Target, a CARDB domain-containing protein from Thermaceae: MRILHVCTGVMLMATSGLALQSPYHLKVLSWSCQLSPRDAWVRGTVRNIGDRPLQDVRASARVLGRGLRVATNSAPIRARILRPGETASFSVRVPTYFDSKRRCELGFRNPALIQIASLIPDPR

Starting minibinder, 83 residues: SIRLMIRNDADIDEFVAALLRSGALRGKKPGTLERFKAAIRRHLRDYGTAPTAAEEFLRRIRRRLRRIGIDADVIRDAIRALA

The two are predicted to dock like this:
Amino acid sequence: MRILHVCTGVMLMATSGLALQSPYHLKVLSWSCQLSPRDAWVRGTVRNIGDRPLQDVRASARVLGRGLRVATNSAPIRARILRPGETASFSVRVPTYFDSKRRCELGFRNPALIQIASLIPDPR
Amino acid sequence: SIRLMIRNDADIDEFVAALLRSGALRGKKPGTLERFKAAIRRHLRDYGTAPTAAEEFLRRIRRRLRRIGIDADVIRDAIRALA
Repeated sequence: MRILHVCTGVMLMATSGLALQSPYHLKVLSWSCQLSPRDAWVRGTVRNIGDRPLQDVRASARVLGRGLRVATNSAPIRARILRPGETASFSVRVPTYFDSKRRCELGFRNPALIQIASLIPDPR
Repeated sequence: SIRLMIRNDADIDEFVAALLRSGALRGKKPGTLERFKAAIRRHLRDYGTAPTAAEEFLRRIRRRLRRIGIDADVIRDAIRALA
């Protein structure tokens, strides 16, 4: 029920017929961020929930610290081609230059650095 | 909307390479390409590394692109094709 209450604040559920198609191509099934003094490890699994194969997908991670400090890295998911319905794991090490780490952010992009629309739950 | 996930110099190189492969930067000299990379690098300094809407990214650097002889609309169309 909590998700349904948030959905009343979510825009545009009753738009045109084409806009009713899900914009998301990926769904993260689970993920975690393990913070340590010199880096963070962002790991998890992702599924292609779209209708087209995705090639050379990379998981991209950001680690946010105090004072607007940000460290980033990316790594390929463990599938060169991720077909509809398929699942792959990912593991991204983010070296940091700061020790005041607060949270991690996860995203996915294609070889042209374009974000792949993804459903990403909170980390475990 | 289409969002770009450019974080650092390696990503800038990959982005420009993808645009080159698409044909969007056909005929541009190496010096123009380096100025384009510099414009992107400046954007990262000014606005950070969070994923950015492609339209907003192009709006922010349009004047610099014009100065170096790159048509922002050609880049926009290439990004849409590469999405």

The site combines target strands bearing positively charged R62 and R109 with a target loop offering nonpolar A112, L113 and I114, followed by Q115. All structures and binding outcomes here are computed by a prediction model, not measured. Each trial makes replacements in the parent sequence, the best binder so far.

## Trial 1

What follows from R7Q+S22H, in the binder's opening loop and helix 1?

Result: Predicted binding is greatly reduced. R7 had rested against target T72 and hydrogen-bonded to the backbone of target N73, while S22 had no steady contact. Shorter, neutral glutamine may not preserve these interactions, but the variant cannot be placed confidently and neither replacement is isolated.

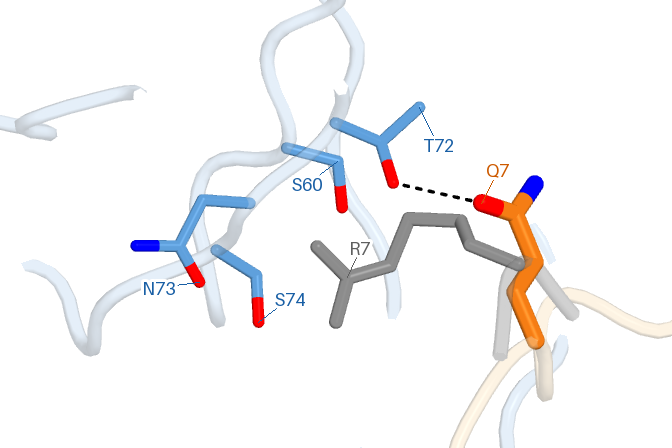
R7Q near target T72 and N73, with the old side chain gray, the new one orange and target residues blue. Only one of the repeated predictions is pictured each time, with dashes for its possible hydrogen bonds; only those that persist from model to model count as bonds in the text.

## Trial 2

How does D11N+E14D+L82Q, in helices 1 and 4, fare?

Result: The variant is far less likely to bind, by the model, and has no reliable placement. Previously, D11 touched target L113, E14 formed a salt bridge with target R109, and L82 lay against target A112. Shortening the acid or making the leucine position polar could each be costly.

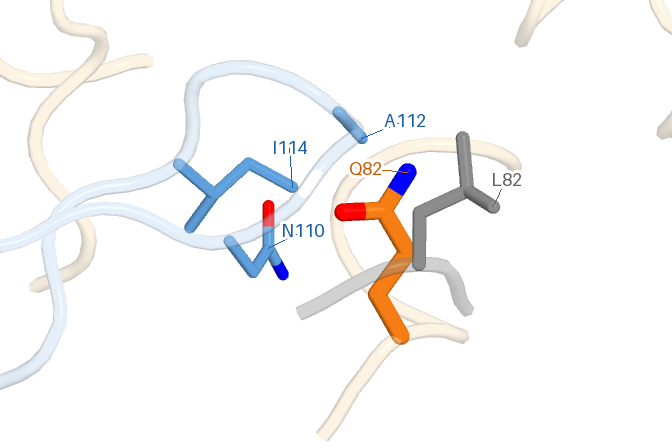
L82Q overlaid on the parent's pose, near target N110, A112 and I114.

## Trial 3

What does R3A+D11N do to the opening loop and helix 1?

Result: Much weaker binding is predicted, with no dependable pose. R3 had paired backbones with target Q115 and nestled against it. Alanine retains the backbone groups, so lost side-chain packing, or neutralizing D11 beside target L113, seems a likelier cause.

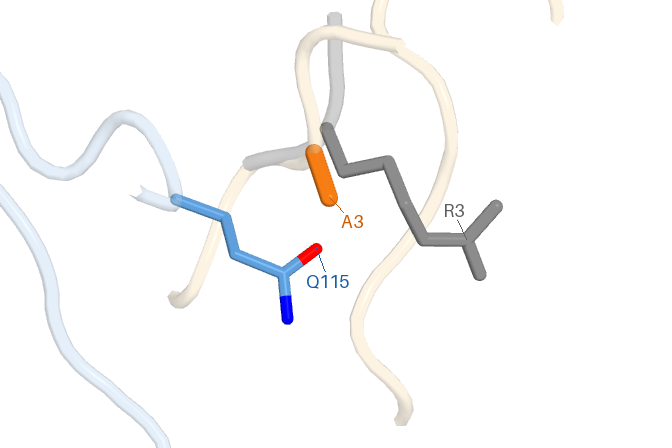
R3A overlaid on the parent's pose, beside target Q115.

## Trial 4

How does I79L+A83I, in helix 4 and the tail, affect binding?

Result: Predicted binding falls sharply, leaving the pose uncertain. Both original residues touched target I114. The replacements remain nonpolar, which suggests a problem of shape or bulk.

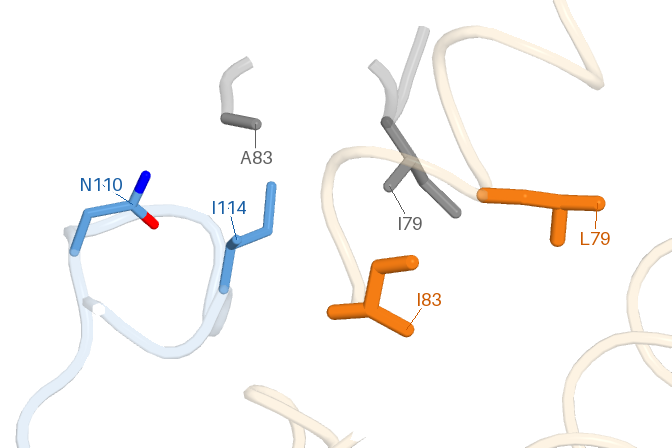
I79L+A83I overlaid on the parent's pose, near target N110 and I114.

## Trial 5

What happens with R3F+M5S in the opening loop?

Result: The model finds binding far less likely and settles on no pose. R3 had contacted target Q115, and M5 lay across target G107, R109 and Q115 while pairing backbones with target L113. Serine probably cannot fill methionine's space, although R3F may also contribute.

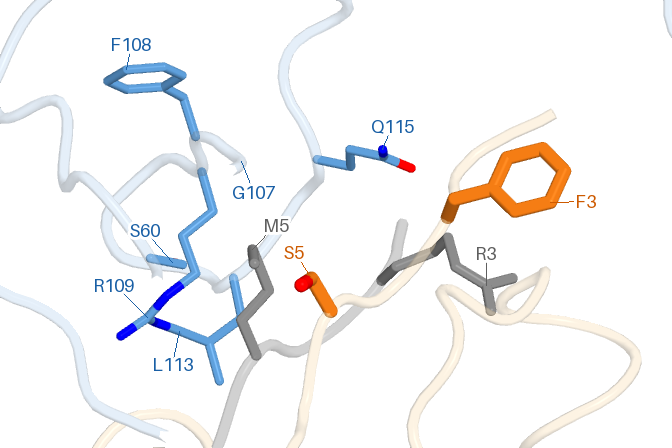
R3F+M5S near target G107, R109, L113 and Q115.

## Trial 6

What is the effect of A10D+E34R, in helices 1 and 2?

Result: Predicted binding is improved, and this becomes the parent sequence. Neither position steadily contacts the target before or after, but binder D11 gains a salt bridge with target R109. The benefit appears indirect, perhaps through a small adjustment of helix 1.

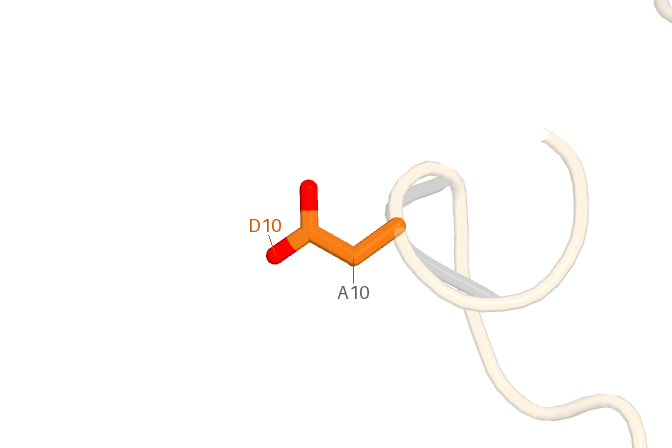
A10D, with no target residue close enough to be drawn.

## Trial 7

How does E14R+L25F+A39Y, spanning helix 1, a loop and helix 2, compare?

Result: It is predicted to bind much more weakly and lacks a trustworthy pose. Of the original residues, only E14 had a steady target contact, its salt bridge with target R109. Arginine would turn that attraction into repulsion, though the added aromatic rings might also disturb the fold.

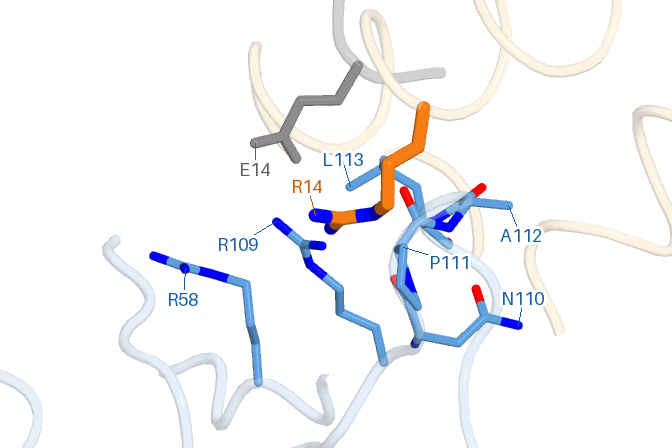
E14R overlaid on the parent's pose, near target R58, R109 and L113.

## Trial 8

What comes of M5S+A83L, near opposite ends of the binder?

Result: Predicted binding is strongly reduced, with no clear placement. M5 had covered target G107, R109 and Q115, and A83 touched target I114. The recurrence of M5S suggests that methionine matters, but enlarging A83 also accompanied the loss in trial 4.

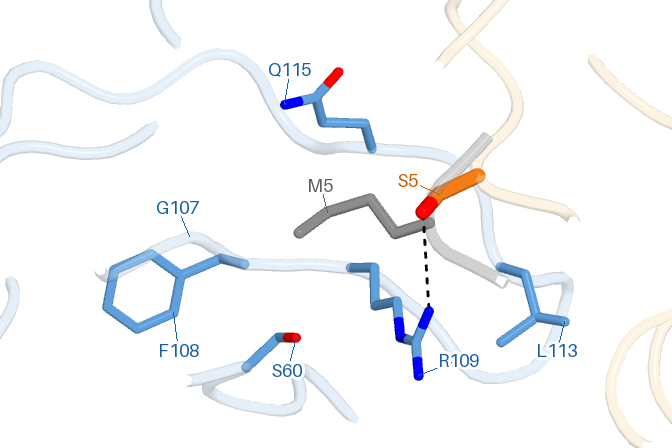
M5S near target G107, R109 and Q115.

## Trial 9

What does F15L+A50Q, in helix 1 and the middle loop, produce?

Result: Binding is far less likely, by the model. L15 still touches target L113, Q50 grazes target R62 as alanine did, and binder I2 and L4 gain contact with target I114. These contacts do not explain the drop.

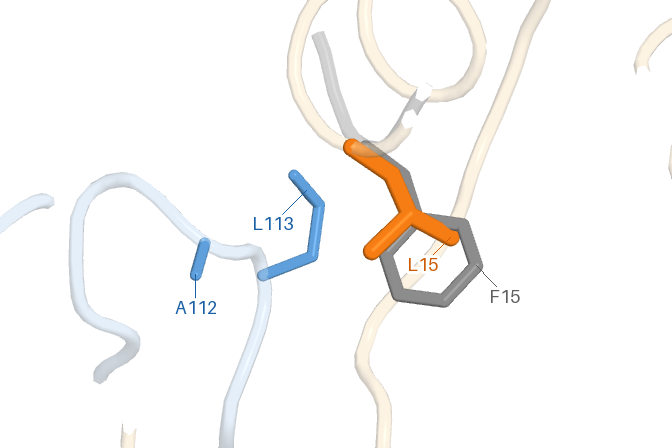
F15L beside target A112 and L113.

## Trial 10

How does helix 1 respond to A18S+L20Q?

Result: Predicted binding drops steeply, and the pose becomes unreliable. A18 had sat against target A112, a nonpolar neighbour that may suit a hydroxyl poorly. L20 had no steady target contact, so any effect there may act through the binder's fold.

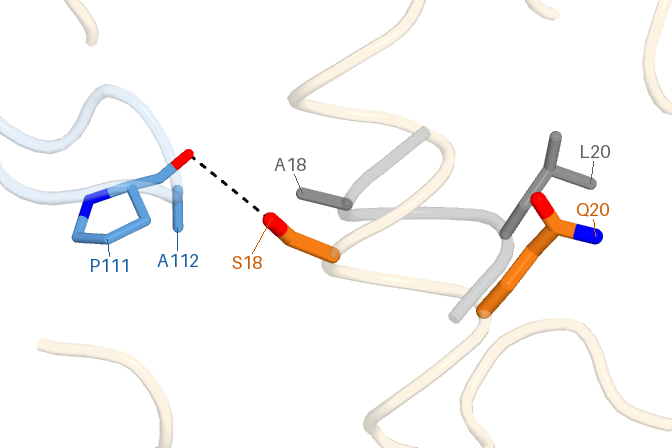
A18S+L20Q with target P111 and A112.

## Trial 11

What follows from R7K+I79L, in the opening loop and helix 4?

Result: The variant is predicted to bind more tightly and becomes the parent sequence. R7 had hydrogen-bonded to target S74 while lying near positive target R109. K7 bonds to target S60 instead and keeps contact with target T72 and N73, possibly easing repulsion. L79 only brushes target I114, but binder I2 now meets that residue, and binder E14 reaches target L113. Since I79L is tolerated here, A83I looks the likelier problem in trial 4.

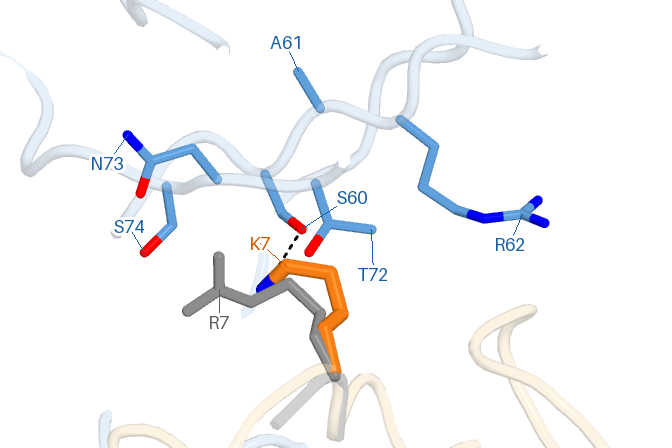
R7K near target S60, T72, N73 and S74.

## Trial 12

How does A18L+A50G, in helix 1 and the middle loop, fare?

Result: Much weaker binding is predicted, without a convincing pose. Leucine may be too large where A18 met target A112. A50 had only skimmed target R62, but glycine could loosen its loop.

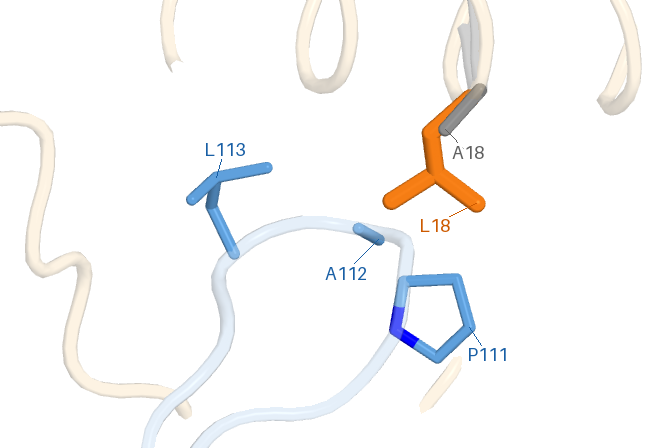
A18L overlaid on the parent's pose, near target P111, A112 and L113.

## Trial 13

What do the loop replacements S1E+K7R+A50E do?

Result: Predicted binding is improved, giving a new parent sequence. E50 turns a marginal contact with target R62 into a salt bridge. The restored R7 keeps the bond to target S60 and lies against target R62, where E50 may offset the like charges. Position 1 still has no steady contact.

Binder N8 and T49 gain contacts with target T72, and binder P51 with target Q115, while A83 leaves target I114. The salt bridge is a plausible contributor, though it is not tested alone.

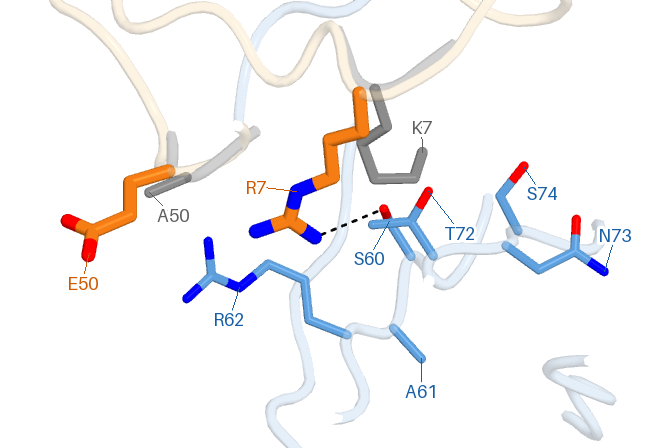
K7R+A50E near target S60, R62 and T72.

## Trial 14

What happens with L4F+R21E+E50K, across the loops and helix 1?

Result: The model rates binding far less likely, and the binder adopts a different pose. L4 had touched target I114, whereas F4 meets target L68. Position 21 trades a faint contact with target P111 for a salt bridge with target R66. K50 loses the bridge to target R62, so this charge reversal may help displace the binder.

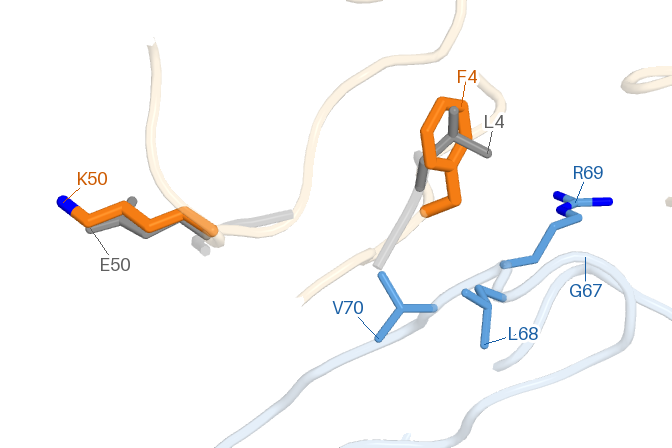
L4F+E50K with target G67, L68, R69 and V70, the old binder overlaid on the new pose.

## Trial 15

How does T49Q+L82Y, in the middle loop and helix 4, compare?

Result: Predicted binding is essentially unchanged, and the parent sequence stays. Q49 touches target V70 in place of target R62 and T72. Y82 preserves the backbone hydrogen bond to target N110 and the contact with target A112, which may explain why the ring is tolerated.

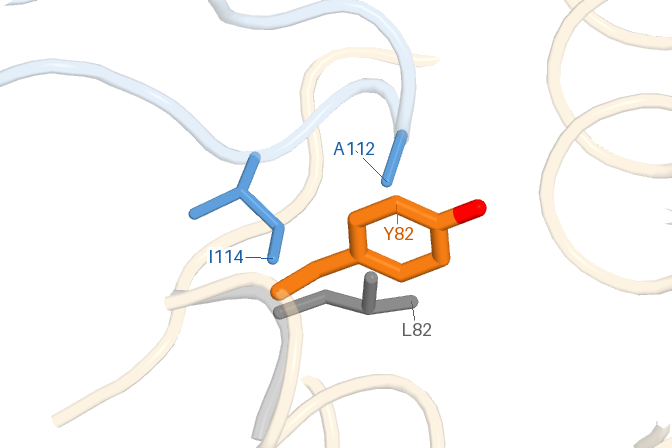
L82Y beside target A112 and I114.

## Trial 16

What is the effect of R21S+L79V, in helices 1 and 4?

Result: The variant is about as likely to bind, by the model, and is not carried forward. S21 gives up a glancing contact with target P111, while V79 and binder A83 settle against target I114 without evident benefit.

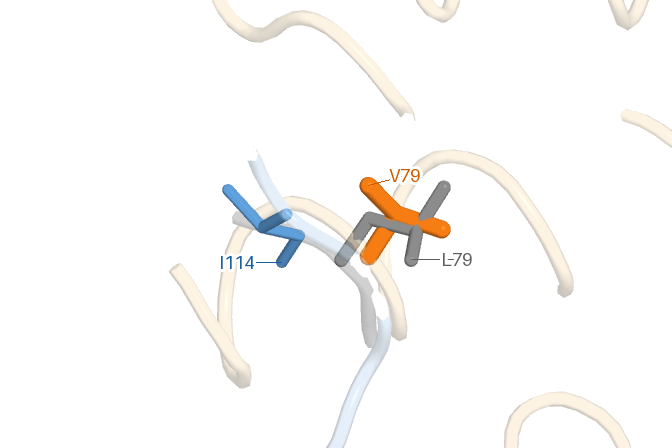
L79V beside target I114.

## What this target wants

The best design comes from trial 13, carries S1E+A10D+E34R+A50E+I79L, and is predicted to bind far more tightly than the start, with a confidently modelled interface.

Final sequence: EIRLMIRNDDDIDEFVAALLRSGALRGKKPGTLRRFKAAIRRHLRDYGTEPTAAEEFLRRIRRRLRRIGIDADVIRDALRALA

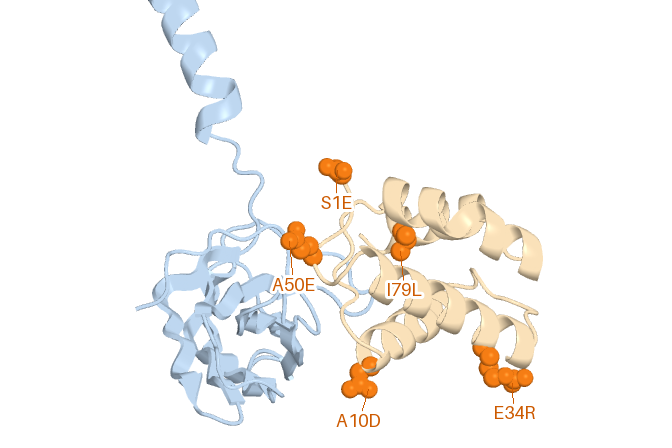
The final complex, with the target pale blue, the binder pale orange and side chains that differ from the start as orange spheres.

The predictions favor a binder that pairs backbones with the target loop, covers its nonpolar side chains and offers acids to nearby arginines. Binder R3 and M5 supply the backbone pairing, with long side chains that also pack. Hydrophobic I2 and L4 cover target I114, I6 and F15 cover target L113, and small A18 and bulky L82 meet target A112. Acidic D11 and E14 pair with target R109, and E50 with target R62. Arginine or lysine at binder position 7 can hydrogen-bond to target S60, while positions 21, 49, 79 and 82 allow some variation.

Because replacements always come in groups, individual lessons remain inferences. The predictions argue against positive charge at binder positions 14 and 50, neutralizing D11, shrinking M5 or F15, making A18 or L82 small-chain polar or amide residues as in A18S and L82Q, and enlarging A18 or A83.